Scientist: How does a small protein grip a surface where greasy side chains lie among charged ones? That is the problem at this mostly helical site on 6,7-dimethyl-8-ribityllumazine synthase from a Planctomycetota bacterium.

The target sequence is: MTTTIARGSLDGHDLKIGVVCSRFNEPVTERLLEGALAGLAELGVDEDHTVVCSVPGAIEIPLAAQALCVRDDVDAVVALGAVVRGETSHYDYVCSMAADGCLRASLDSGKPVAFGVLTCDNDTQAFARCEPGENNKGREAAHVAVELANLLRGNEA

The starting minibinder is: QPEYVYSLGGRYFLGLPLDQRIEEDKEIIKRFKEDGNVPEETIKAWEEELEFLEEIKRELEAQ

The two are predicted to dock like this:
């Protein structure tokens, strides 16, 4: 007798995905969004089934994610942003608010909120993590959202 | 500021002017090389996108 492992499919054809992207550090967050949209497309998520919301900064992500999560026409949310460390403890508060708020939105709704918010010491680290292609953190978050949405729906790999 | 998303060759781009995007990528790659701590694989990924964008620019200018 062996333990079976349930794993969500990466087939996004019937999934409806909400995306929240913050604008602070736009060159980074735009590339995260590009990666996330490419990731959704490569998994078969229809562009007509994708809703993209733009917010000012990472602090505003959780409420927008929550608003998407309560919609009947959203199966999962991808949260995208960048927080770069400054000279004060503001960085820690922003990171905690974004992460804890997205977790709460997810658990309260029972829907995935894939966390693609970069938390970096400087701009160079941030740009390295939104590199084009396979290792883009926005793309990775899109893949997480699809896989977890399918797992919760019983659509196994 | 971008109002549109478009795809080219299986890549997605927000609707920035192509020249501005190319110059941004050049500056970022220069910054990676000056930093010295960015993995070579990451730099190559950025250089591949830059070459793709420059090829698109050449194709558009040839039309």

Colleague: It has to cover the nonpolar patches while leaving the charges with partners or water. All the structures and outcomes we discuss are computed, and none is measured. The binder's strands lie against target Leu33 and Leu37, and its helices gather around target Phe127. Binder Glu24 and Asp25 form salt bridges with target Arg31, while binder Arg21 pairs with target Glu34.

Scientist: The first round is p.Phe32His. In the binder's first helix, Phe32 rests against target Thr124, Phe127 and Ala128. What happens?

Colleague: The swap is predicted to be harmless, with no gain, so the starting design remains the baseline. Histidine still meets Phe127 and Ala128 and hydrogen-bonds to the Thr124 backbone, though binder Trp46 loses its hydrogen bond to the Phe127 backbone. A flat, more polar ring seems an adequate substitute.

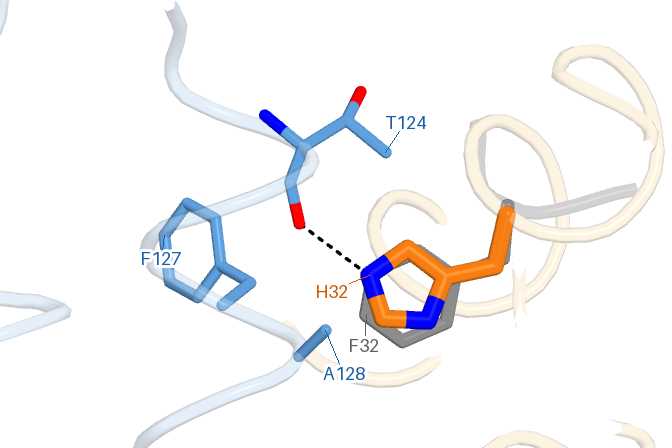
The p.Phe32His swap beside target Thr124, Phe127 and Ala128, with the old side chain gray, the new one orange and target residues blue. Here and below, any dashes link polar atoms that lie close in one sampled model; a bond that most other predictions lack is treated as absent in the text.

Scientist: What about p.Tyr12Gln? This second-strand tyrosine covers target Glu34, Leu37, Ala38 and Ala41 and hydrogen-bonds to Glu47.

Colleague: It comes out level in the prediction and is not kept. Glutamine preserves the bond to Glu47 but gives up the ring's packing. The contacts don't explain why that loss costs so little.

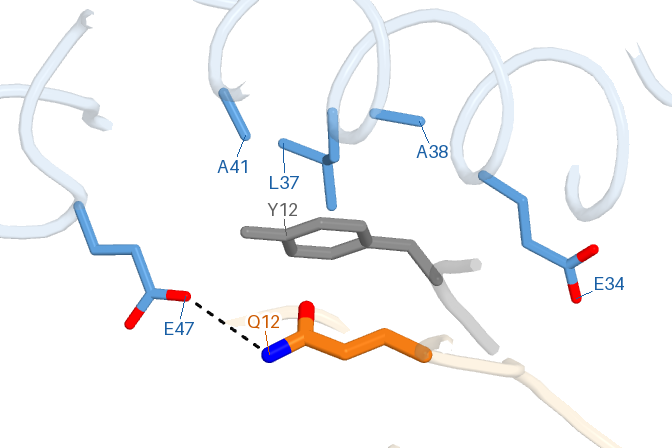
The p.Tyr12Gln swap with target Glu34, Leu37, Ala38, Ala41 and Glu47.

Scientist: And p.Phe32Ser, back at the ring that sits on target Thr124, Phe127 and Ala128?

Colleague: That is predicted to diminish binding, so phenylalanine stays. Serine only grazes Thr124, and a new salt bridge between binder Arg31 and target Asp123 does not make up the difference. Serine is probably too small to cover this patch as either ring does.

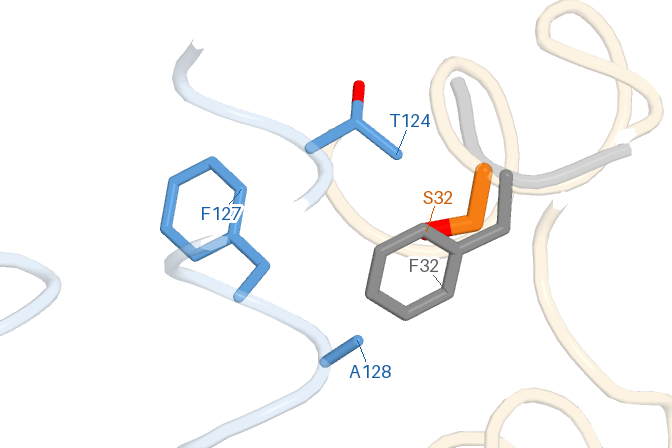
The p.Phe32Ser swap with target Thr124, Phe127 and Ala128.

Scientist: How does p.Leu16Phe fare? Leu16 sits in a binder loop and just brushes target Glu30.

Colleague: The prediction is essentially unchanged, and the baseline stands. Phenylalanine also only brushes Glu30, while binder Tyr12 slips off target Leu37. The larger side chain apparently finds no extra surface to cover.

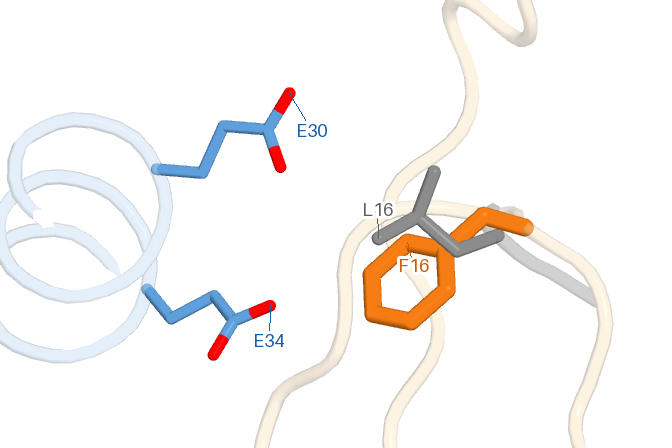
The p.Leu16Phe swap with target Glu30 and Glu34.

Scientist: Next is p.Pro2Asn, at a binder loop position with no lasting target contact.

Colleague: It is predicted to be harmless, but is not carried forward. Asparagine makes no stable contact either, which suggests that the interface does not depend on proline's rigidity here.

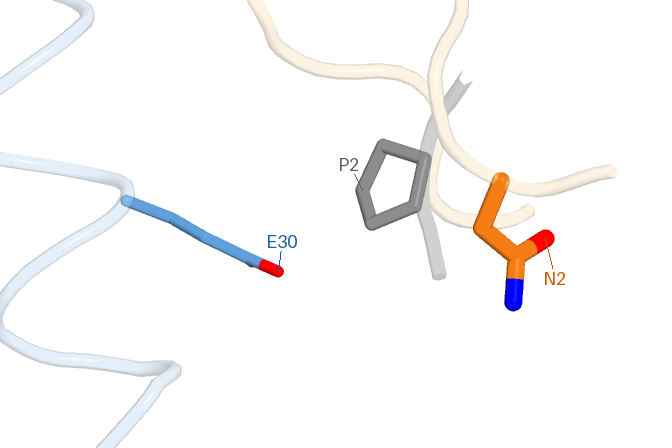
The p.Pro2Asn swap with target Glu30.

Scientist: What does p.Glu49Ala do? In the binder's second helix, Glu49 leans on target Pro132 and lies near the like charge of target Glu34.

Colleague: It comes out behind in the prediction and is dropped. Alanine still touches Pro132 and removes the like-charge pairing, but target Glu34 loses its packing with binder Tyr12 and its hydrogen bond to the backbone of binder Leu14. Glutamate may help seat the binder in a way that outweighs any repulsion.

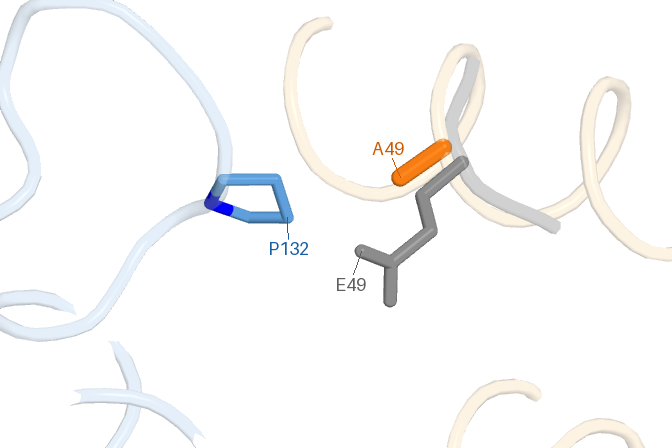
The p.Glu49Ala swap with target Pro132.

Scientist: Then p.Gln1Leu, at the binder's amino terminus, where glutamine has no settled contact with the target?

Colleague: It is predicted to be neutral, leaving the baseline as it is. Leucine finds no partner either. The hydrogen bond from binder Trp46 to the target Phe127 backbone disappears again, so that bond looks dispensable.

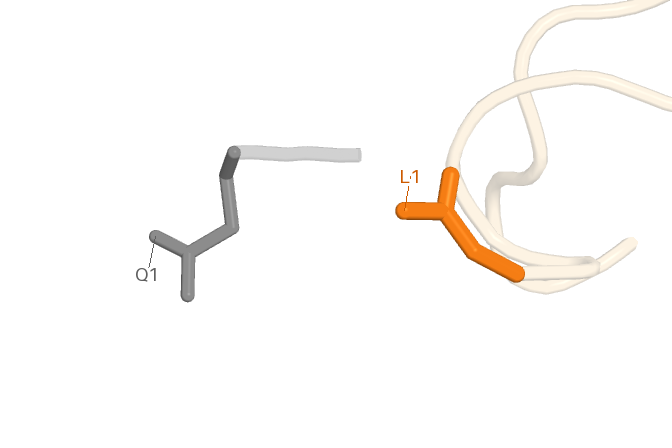
The p.Gln1Leu swap, with the old binder laid onto the new pose and no target residue near enough to draw.

Scientist: And p.Glu41Met? That glutamate, in the binder's second helix, skims target Asn135.

Colleague: The two designs come out about even in the prediction, so Glu41 stays. Methionine has no consistent target contact, and a nonpolar side chain presumably offers little without a surface to bury against.

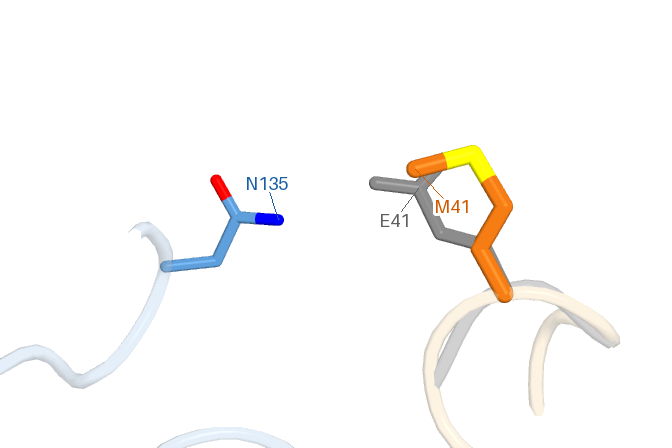
The p.Glu41Met swap with target Asn135.

Scientist: In the same helix comes p.Trp46Pro. The tryptophan nestles among target Arg31, Phe127, Cys130, Glu131 and Pro132, and hydrogen-bonds to the Phe127 backbone.

Colleague: This is predicted to be very harmful and is discarded. The binder can no longer be placed reliably on the target, so there are no new contacts to describe. Proline removes a broad aromatic surface and, lacking a backbone amide hydrogen, tends to disrupt helices. Either effect could be responsible.

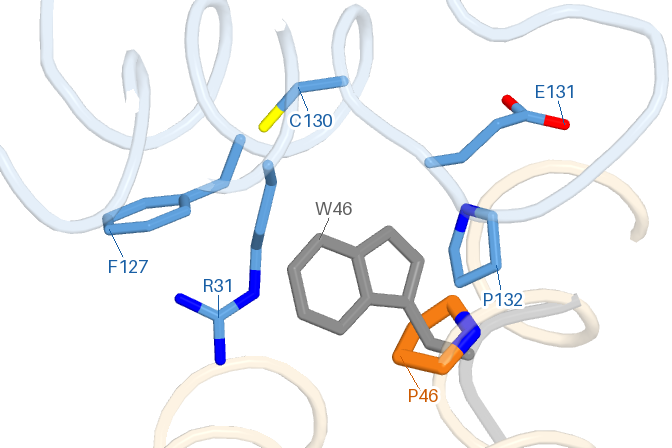
The p.Trp46Pro variant laid onto the earlier design's pose, with target Arg31, Phe127, Cys130, Glu131 and Pro132.

Scientist: What of p.Phe13Leu, in the binder's second strand? The ring makes only glancing contact with target Glu34.

Colleague: Predicted binding hardly moves, and the swap is not adopted. Leucine has the same faint contact, so the interface seems to make little use of an aromatic ring here.

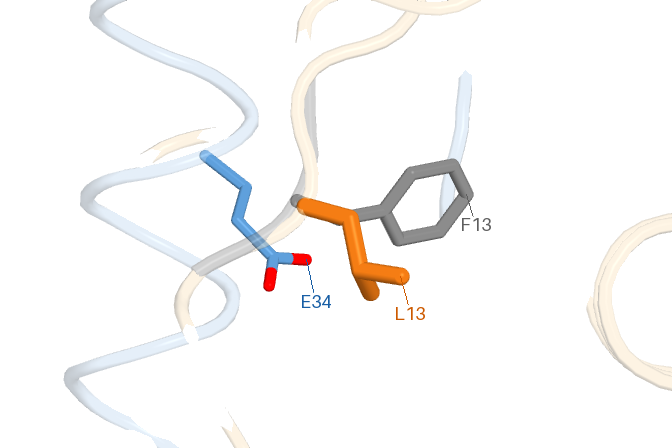
The p.Phe13Leu swap with target Glu34.

Scientist: Now p.Arg31Met. This is the binder's own Arg31, in its first helix, lightly touching target Asp123, Thr124 and Phe127.

Colleague: It is predicted to boost binding and becomes the new baseline. Methionine settles against Asp123, Thr124 and Phe127. Its flexible, uncharged chain can probably fit this surface without the cost of stripping water from arginine's charged tip.

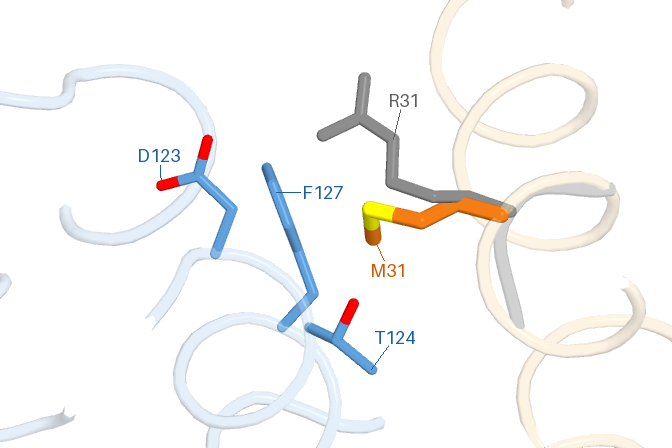
The p.Arg31Met swap with target Asp123, Thr124 and Phe127.

Scientist: With Met31 in place, what about its neighbour, p.Phe32Tyr? The phenylalanine still lies on target Thr124, Phe127 and Ala128.

Colleague: It comes out far behind in the prediction, so Phe32 is retained. Tyrosine contacts Thr124 and Phe127 and hydrogen-bonds to the backbones of Thr124 and Ala128. However, neither it nor binder Thr42 now packs against Ala128, and binder Asp35 loses its packing with Thr124. Since histidine is tolerated on the earlier baseline, polarity alone is an unlikely cause. The added hydroxyl may make the ring too long for the space.

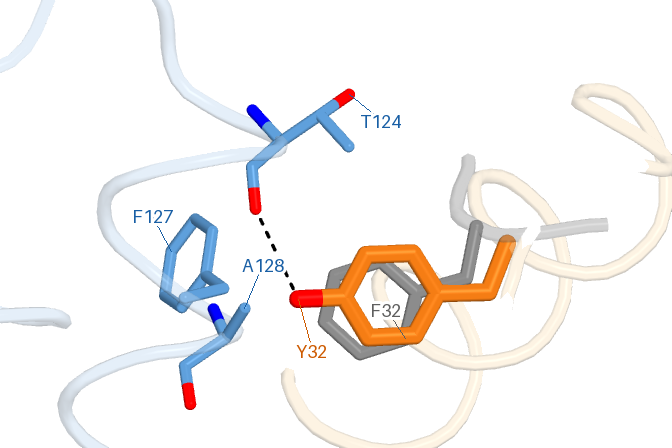
The p.Phe32Tyr swap with target Thr124, Phe127 and Ala128.

Scientist: Further along that binder helix, Asp35 rests on target Thr124. How does p.Asp35Thr compare?

Colleague: It is predicted to be harmless, without displacing the baseline. Threonine keeps the contact and adds a hydrogen bond to Thr124. That bond may merely replace one with water, for little net gain.

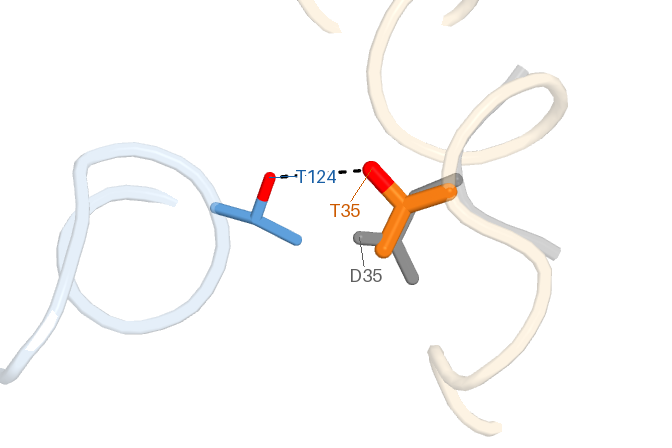
The p.Asp35Thr swap with target Thr124.

Scientist: And p.Glu24Trp? Glu24, also in the binder's first helix, forms a salt bridge with target Arg31.

Colleague: That is predicted to be harmful and is set aside. Tryptophan reaches target Pro27, but the salt bridge is gone. Pairing with the arginine's positive charge appears to be worth more than the new nonpolar contact.

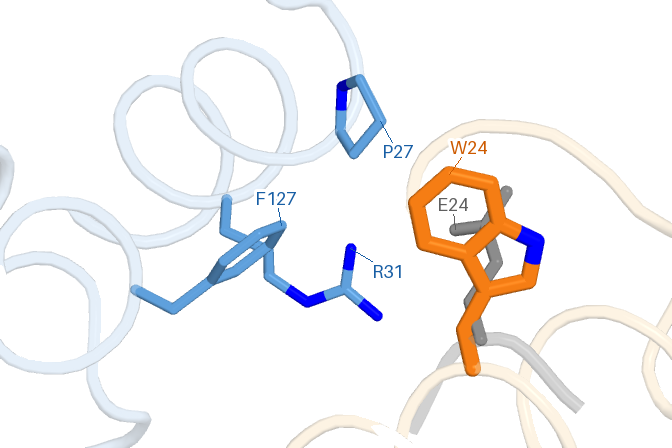
The p.Glu24Trp swap with target Pro27, Arg31 and Phe127.

Scientist: What happens with p.Leu14Phe? In the binder's second strand, Leu14 lies against target Glu30 and Leu33, and its backbone hydrogen-bonds to target Glu34.

Colleague: It comes out ahead in the prediction, so Phe14 joins Met31 in the baseline. Phenylalanine keeps the same partners and the backbone bond, while binder Val5 now reaches target Leu33 too. The broader ring may help the strands fit more snugly around that leucine.

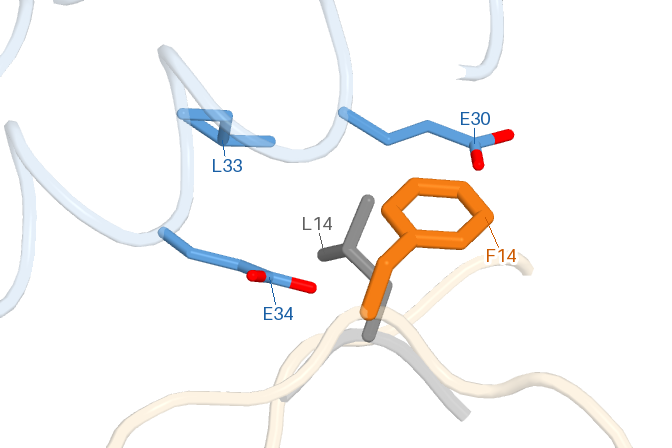
The p.Leu14Phe swap with target Glu30, Leu33 and Glu34.

Scientist: How does p.Glu49Ala fare on this baseline? Binder Glu49 still touches target Pro132 and sits near target Glu34.

Colleague: Here it is predicted to diminish binding greatly, and glutamate stays. Alanine keeps the Pro132 contact, and binder Tyr12 regains a hydrogen bond to target Glu47 that this baseline lacks. But binder Val5 comes away from target Leu33 and Leu37, and binder Met31 from target Asp123. Both rounds with this swap disturb contacts elsewhere, suggesting a shift in how the binder sits, though the local contacts don't show why.

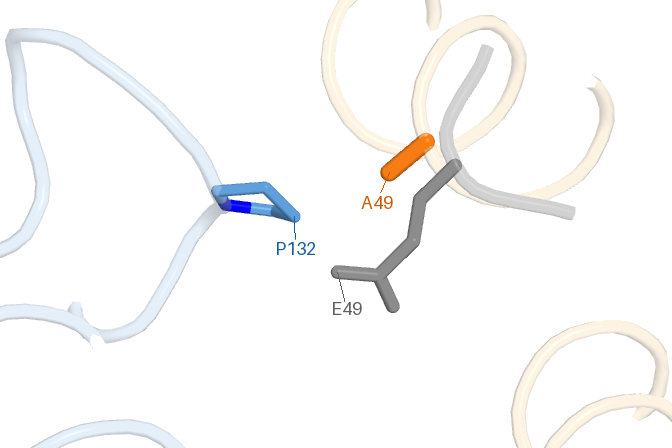
The p.Glu49Ala swap in this round, with target Pro132.

Scientist: Which design is best overall?

Colleague: The one carrying p.Leu14Phe + p.Arg31Met. It comes out far ahead of the start in the prediction, and its interface is modelled with confidence.

Its sequence is: QPEYVYSLGGRYFFGLPLDQRIEEDKEIIKMFKEDGNVPEETIKAWEEELEFLEEIKRELEAQ

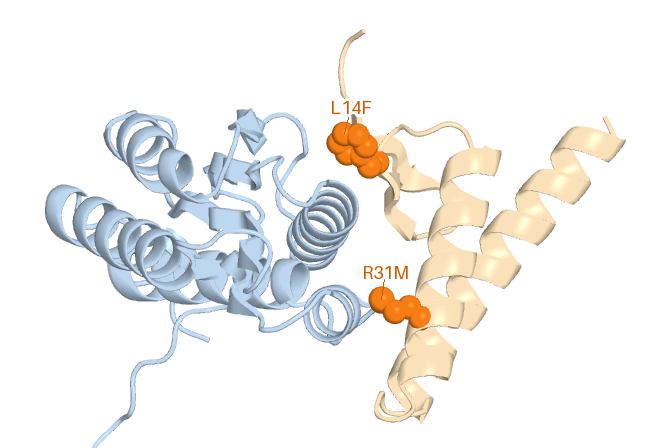
The whole final complex, with the target pale blue, the binder pale orange and the side chains changed by p.Leu14Phe + p.Arg31Met as orange spheres.

Scientist: So what does this target want from a binder?

Colleague: The predictions favor close nonpolar packing on both patches. Around target Phe127, that means binder Ile28, a flexible uncharged Met31, a ring no longer than phenylalanine at position 32, and the broad Trp46, although only proline is tried in its place. Along target Leu33 and Leu37, they favor binder Phe14, with Val5 and Tyr12 alongside, and glutamine is tolerated at position 12. Between the patches, the modelled interface pairs charges: binder Glu24 and Asp25 with target Arg31, and binder Arg21 with target Glu34.

In the binder, the predictions argue against serine or tyrosine at 32, proline at 46, trading the salt bridge at 24 for bulk, and trimming Glu49 to alanine, despite its like-charged neighbour. New hydrogen bonds alone bring no predicted gain here, nor do swaps that leave a side chain barely in contact. What the predictions reward is added packing that leaves the surrounding interface largely intact.